Designing a nanobody against a Streptomyces ribonuclease III family protein

How does one binder satisfy both oily side chains and polar groups that would happily stay in water? This site on a Streptomyces ribonuclease III family protein combines leucine-rich helices, an exposed strand and several arginines, so any water displaced must be repaid with snug packing or hydrogen bonds.

The target sequence, possibly one domain of the protein: MLDVSVAPETLARALTHRSYAEAHEVPDNEPLMALGDAVLGLVATETLFRNHPDLTKGELPRLRARMVNSITLARIARGVGLGRHVRISADEEAENGRDKPSVLADVLEAVVGAVCADQGRDAAVELVHRLFDPLVELTGAHQDDEPARTKSQRPARPNRSAQRHRRSGA

The starting nanobody: QVQLVETGGGLVQAGGSLRLSCATSGFDLGDNINGWYRQAPGKERELVASIITLNITAYADSVKGRFTISRDNAKNTISLEMNSLKPDDTAVYYCNIEEPIYGVTQNWGQGTQVTVSS

In silico complex, binder last:
Amino acid sequence: MLDVSVAPETLARALTHRSYAEAHEVPDNEPLMALGDAVLGLVATETLFRNHPDLTKGELPRLRARMVNSITLARIARGVGLGRHVRISADEEAENGRDKPSVLADVLEAVVGAVCADQGRDAAVELVHRLFDPLVELTGAHQDDEPARTKSQRPARPNRSAQRHRRSGA
Amino acid sequence: QVQLVETGGGLVQAGGSLRLSCATSGFDLGDNINGWYRQAPGKERELVASIITLNITAYADSVKGRFTISRDNAKNTISLEMNSLKPDDTAVYYCNIEEPIYGVTQNWGQGTQVTVSS
């Protein structure tokens, strides 16, 4: 089990989307996002270098971008329930902000950045590996545009989803 | 409805240990920020420890290395293991669940007294 601890103010900041920060005049998570993005990029690059040592000059950046783009990060954040922890404004909540890929990707990056800032790079790298190991297996075996040709293990993508909102129709 | 009930407080000598437990109902612990706060007489309530998904934790500087927060989602329990207790740890300890959805709602237990004698 990854045993990760961060300072309370750093964790709270990582969970604070700019919409909430602007409404309450508190610091947002953007500097932590930047740090987290750097860690994610490092891990993605190392993984590709180790697993595909023959990549050409242009292939590495393209594959890295596929591993750490907003859609991928949002899927990971959604899978671990991170969106429920983020603080967003009431207006953003009304626009279903907790399920927006940009909000989800931002908070995942910020949490990685918070671990890096407080516990150092090795701890952040371990967190990233834990977050990505199940996705690497799924992505490697099943791309969203592949017509299921090698999909002996067909993830029906249950995602199970999606917690229904709790708003009542009354 | 929702409930948070703390147990495990009491009187202990300095250097001793206690384990606080918070029985919860009406929550999905994995979906929320779970924590322990404390309030000493004449002081404001302060965060002691919190835990979110992936078991990412946060501790007040004054308790790092001595206290450990944990949770058991199957038993709906949040725990605080307190070691190497000091008289300055004397306070009422509160279990807390923070629901960030819909504008951040704090849910509190009634508290349990911890008294550390010298």

Numbering runs sequentially along each chain, without an antibody scheme. All structures and outcomes here are computed, and none has been measured. Each mutant is built from and compared with the best design so far, the incumbent.

1. Ile101Ala + Gln106Asn produces tighter predicted binding and becomes the incumbent. In the binder's CDR3 loop, position 101 only grazes target Glu93 and Arg98 before and after, while 106 makes no lasting contact. The contacts do not explain the gain.

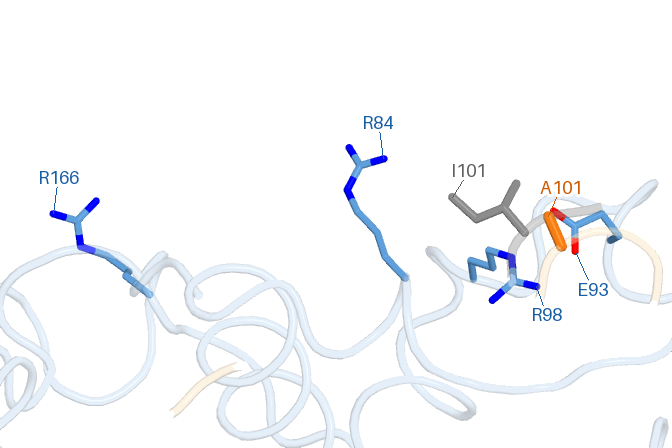
Ile101Ala near target Arg84, Glu93 and Arg98, with the old side chain gray, the new one orange and target residues blue. Here and below, any dashes link polar atoms that lie close in one sampled model; some don't hold up in repeat predictions, and the text doesn't count them.

2. Under Thr53Pro, the modelled interface becomes much weaker. Thr53, in CDR2, hydrogen-bonds to the target's Val80 backbone, packs against Leu82 and His85, and bonds to His85 through its own backbone. Proline has neither a hydroxyl nor a backbone NH, which may matter in this arrangement, and the mutant finds no reliable pose.

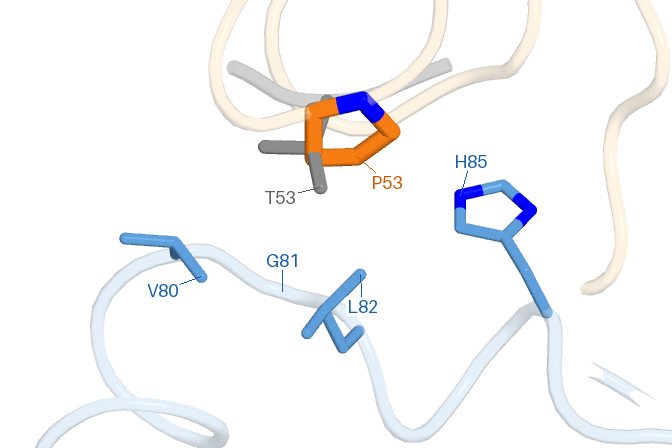
Thr53Pro beside target Val80, Gly81, Leu82 and His85.

3. Predicted binding after Asp31Gln + Tyr102Trp is reduced, and the pose is uncertain. In the incumbent, CDR1's Asp31 forms a salt bridge with target Arg84, and CDR3's Tyr102 rests against target Ala90 and Glu93. Removing the charge or enlarging the ring could each be responsible.

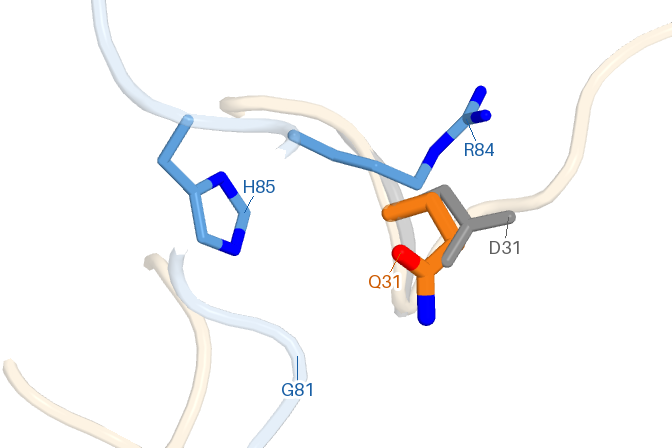
Asp31Gln with target Gly81, Arg84 and His85.

4. If Tyr59Leu + Pro100Trp is applied, binding is expected to go down. Tyr59 lies against target Ser5, while Pro100 packs on target Arg84 and His85 and makes a backbone hydrogen bond to Arg98. The mutant cannot be placed confidently. Tryptophan may crowd that corner, though the two mutations cannot be separated.

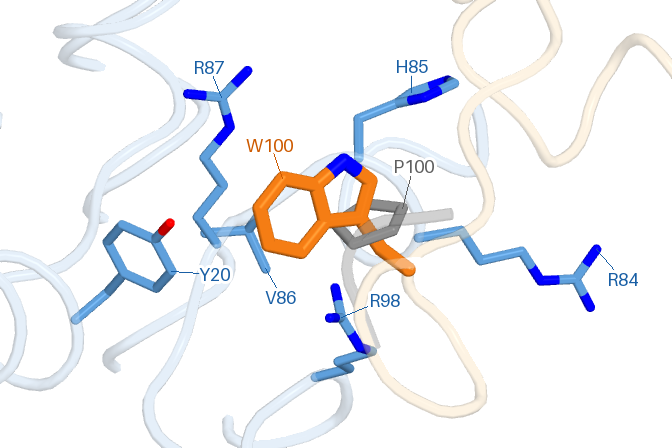
Pro100Trp among target Arg84, His85, Val86, Arg87 and Arg98.

5. The Thr53Ile mutant is predicted to associate far less readily than the incumbent, with no dependable pose. Isoleucine keeps threonine's branching but adds bulk and lacks the hydroxyl that can bond to the target's Val80 backbone. Extra hydrophobic surface seems a poor trade here.

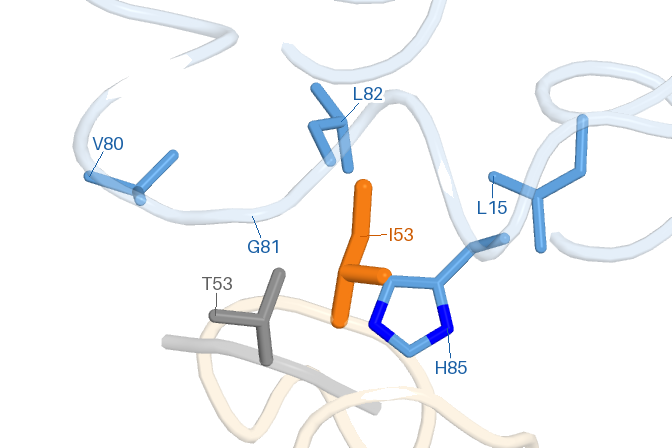
Thr53Ile laid onto the earlier design's pose, near target Val80, Leu82 and His85.

6. Here is the computed call for Thr53Met + Ile56Tyr: binding is sharply down. Methionine also gives up the hydroxyl at 53, and a large ring replaces Ile56, which only skims target Val4, Val6, Leu11 and Val111. No clear pose emerges, and either change could be the cause.

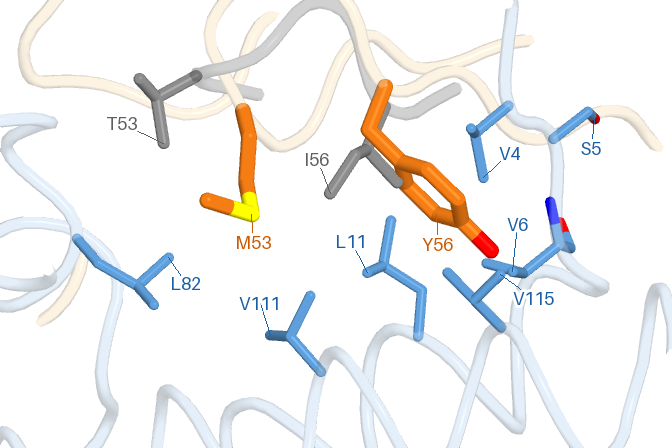
Thr53Met + Ile56Tyr laid onto the earlier design's pose, with target Val4, Val6, Leu11, Leu82 and Val111.

7. Ser50Pro + Tyr102Phe produces far weaker predicted binding and no settled pose. The binder's Ser50 is scarcely in contact with target Leu11, but proline could distort the strand leading into CDR2. Phenylalanine meanwhile strips the hydroxyl from the ring beside target Ala90 and Glu93, so the blame is unresolved.

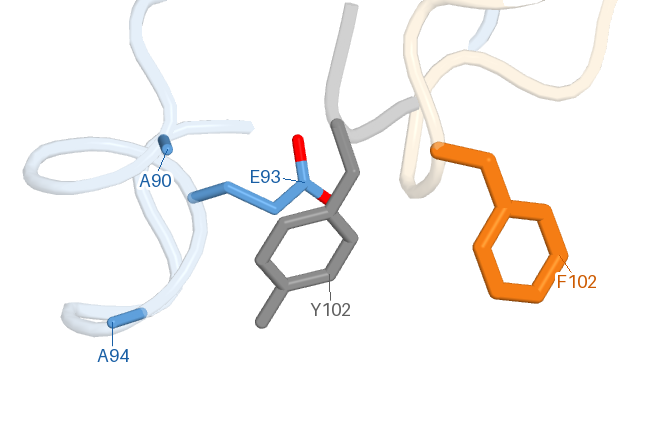
Tyr102Phe next to target Ala90, Glu93 and Ala94.

8. Under Ile33Leu + Thr53Arg, the modelled interface becomes much weaker, and its geometry is unclear. CDR1's Ile33 only brushes target Leu15 and His85 in the incumbent. A long, charged arginine looks ill suited to Thr53's spot against target Leu82, although the leucine may contribute too.

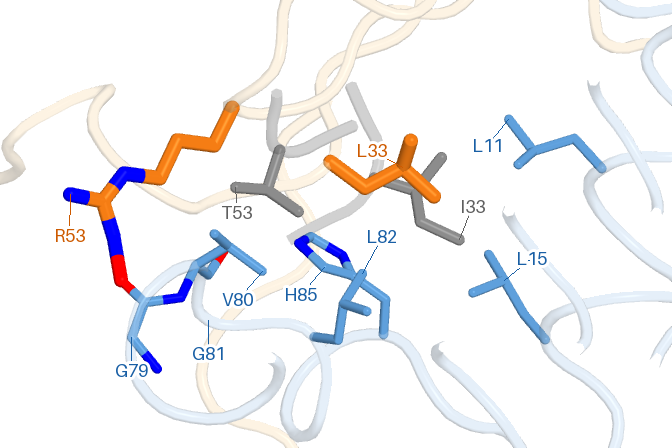
Ile33Leu + Thr53Arg around target Leu15, Val80, Leu82 and His85.

9. Predicted binding after Pro100Gly is greatly improved, making this the incumbent. The pose shifts: proline's contacts with target Arg84, His85 and Arg98 give way to a hydrogen bond from glycine's backbone to His85. The binder's Asp31 gains a backbone bond to His85 too, Ala101 pairs backbone to backbone with target Arg84, and Tyr102 reaches target Ala12. Ile52 and Thr53 let go of His85. Glycine's flexibility and free NH plausibly let CDR3 lie along the target's main chain.

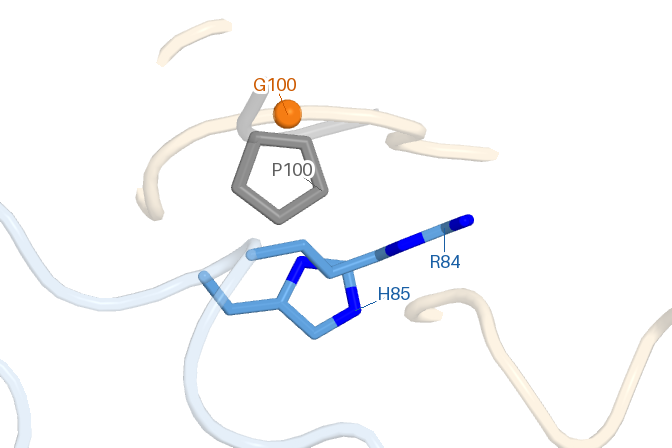
Pro100Gly at target Arg84 and His85, with the old binder laid onto the new pose.

10. If Asp31Asn + Ile33Phe is applied, binding is expected to fall steeply. Both binder positions now meet target His85, Asp31 through its backbone and Ile33 by packing. Asparagine could in principle keep that bond, so the bulky phenylalanine is a suspect, but the lost charge may also count, and there is no trustworthy pose to inspect.

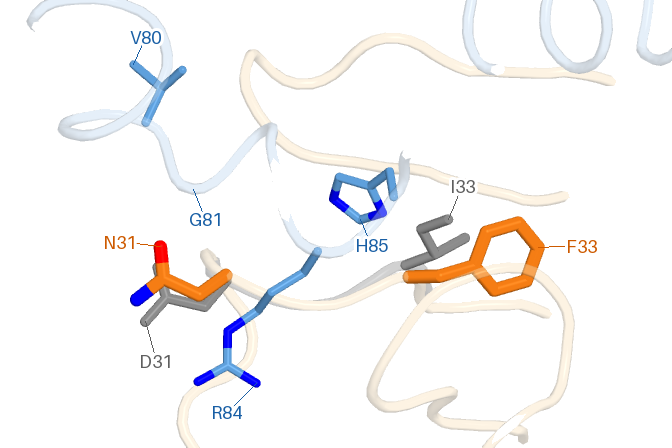
Asp31Asn + Ile33Phe near target Arg84 and His85.

11. The Ser50Met + Thr53Pro mutant is predicted to associate more readily and takes over as incumbent. Met50 packs on target Leu11, which serine hardly reached. Pro53 exchanges threonine's hydrogen bond to target Val80 and packing on Val80 and Leu82 for packing on Gly81 and His85, while the binder's Asn55 loses touch with target Met1. Why is proline acceptable now? Perhaps because the shifted pose had already removed Thr53's backbone bond to His85, or because methionine compensates. Neither mutation can claim the gain alone.

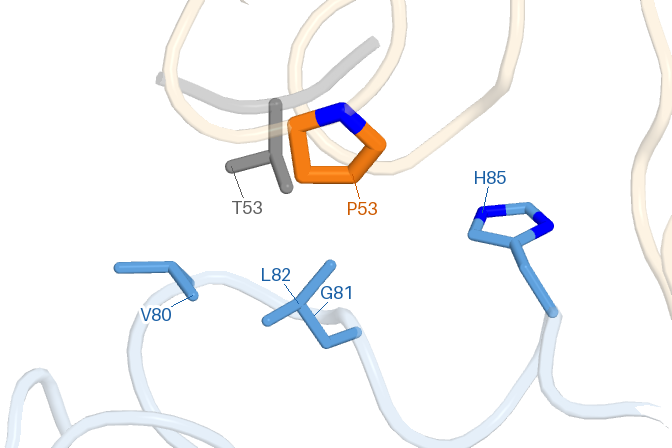
Thr53Pro against target Val80, Gly81, Leu82 and His85.

12. The computed call for Tyr102Thr is that binding is far down. Tyr102 now packs on target Ala12, Leu15 and Arg87 and pairs its backbone with that of His85. Threonine instead touches and hydrogen-bonds to target Glu93, and Gly100 loses its bond to His85. The large ring appears to hold CDR3 in place.

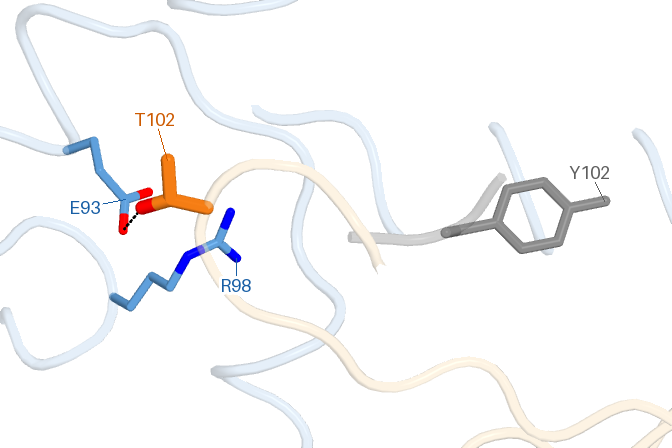
Tyr102Thr with target Glu93 and Arg98, the old binder laid onto the new pose.

13. Ala101Ile produces much weaker predicted binding, with no convincing pose. Ala101 contributes a hydrogen bond between its backbone and that of target Arg84. Restoring the original isoleucine may obstruct that close approach, and since this mutation comes alone, it shows a preference for alanine in the current design.

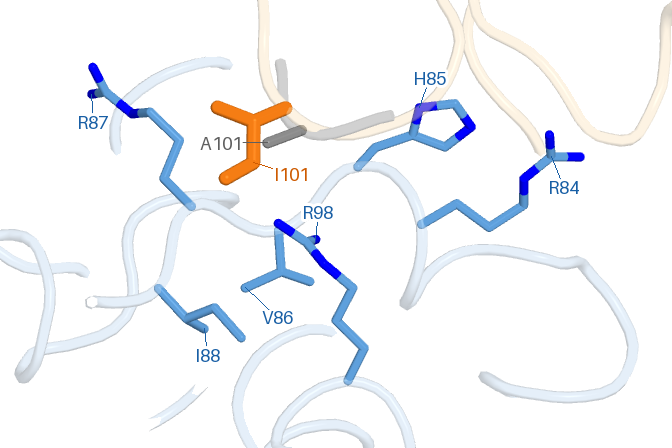
Ala101Ile beside target Arg84, His85, Val86 and Arg87.

14. Under Leu54Pro, the modelled interface becomes far weaker and the pose indeterminate. CDR2's Leu54 nestles against target Val80 and Leu131, with a backbone hydrogen bond to Arg130. Proline probably lacks the reach for that hydrophobic patch and may also bend the loop.

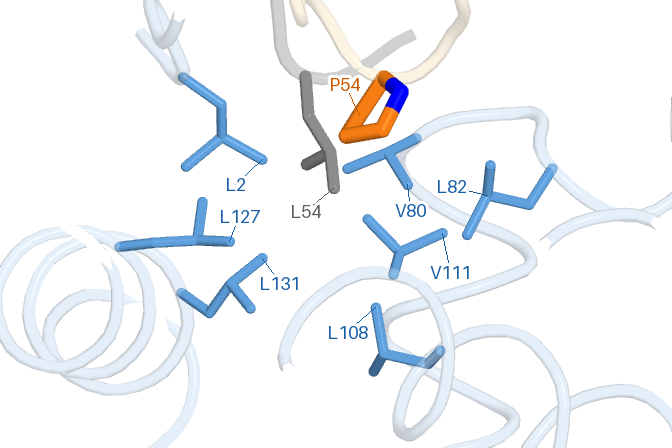
Leu54Pro facing target Val80, Leu82, Leu127 and Leu131.

15. Predicted binding after Ile33Val is reduced. Both side chains pack against target His85, so the contact survives. Valine is one carbon smaller and presumably fills the space less well.

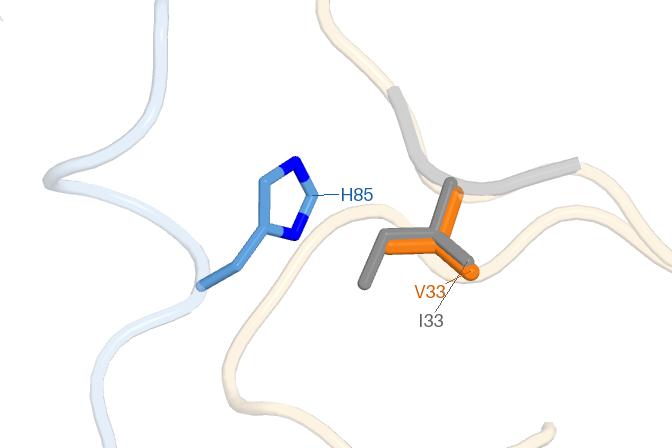
Ile33Val against target His85.

16. If Tyr59Ile is applied, binding is expected to stay about flat, and the incumbent remains. Tyrosine packs on target Ser5, whereas isoleucine only glances off Ser5, Val6 and Pro8. The ring seems to contribute little.

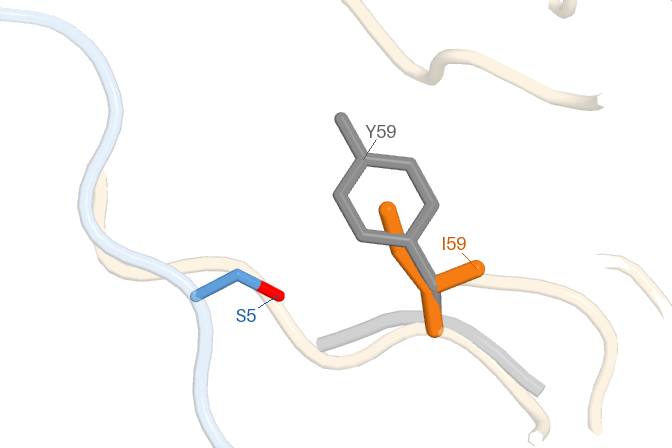
Tyr59Ile next to target Ser5.

The best design is mutant 11, carrying Ser50Met + Thr53Pro + Pro100Gly + Ile101Ala + Gln106Asn. It is predicted to bind far better than the starting nanobody, though its modelled interface is only moderately certain.

Its sequence: QVQLVETGGGLVQAGGSLRLSCATSGFDLGDNINGWYRQAPGKERELVAMIIPLNITAYADSVKGRFTISRDNAKNTISLEMNSLKPDDTAVYYCNIEEGAYGVTNNWGQGTQVTVSS

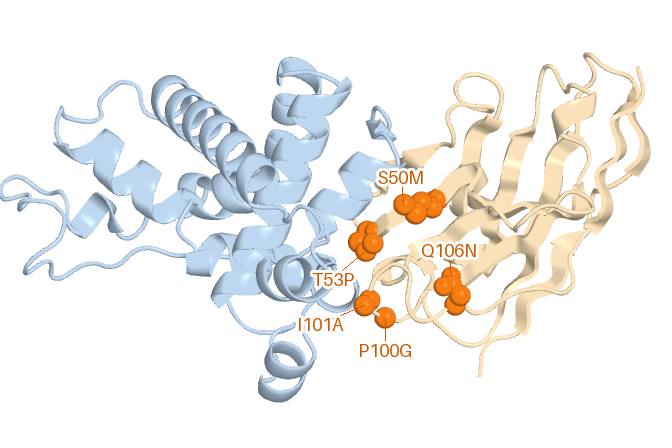
The whole final complex, with the target pale blue, the binder pale orange and side chains that differ from the start as orange spheres.

What does this target want? The predictions favor a CDR3 that hydrogen-bonds through its backbone to target Arg84 and His85, with glycine at 100, a small residue at 101 and tyrosine at 102 covering target Ala12, Leu15 and Arg87. CDR1 supports this with Asp31 and Ile33 at target His85 and Asn32 at Arg84.

In CDR2, the favored design sets hydrophobic Met50 and Ile52 against target Leu11, and Leu54 against Val80 and Leu131. The binder's Thr57 pairs with the target's Val4 to Val6 strand, and its Leu47 and Ala58 cover Pro8, though these go untested. Position 53 seems to suit a compact residue, with proline favored only alongside Met50 in the shifted pose, while 59 tolerates isoleucine. The predictions argue against bulk at 53 or 101, proline at 54 or 100, and shrinking Ile33 or Tyr102.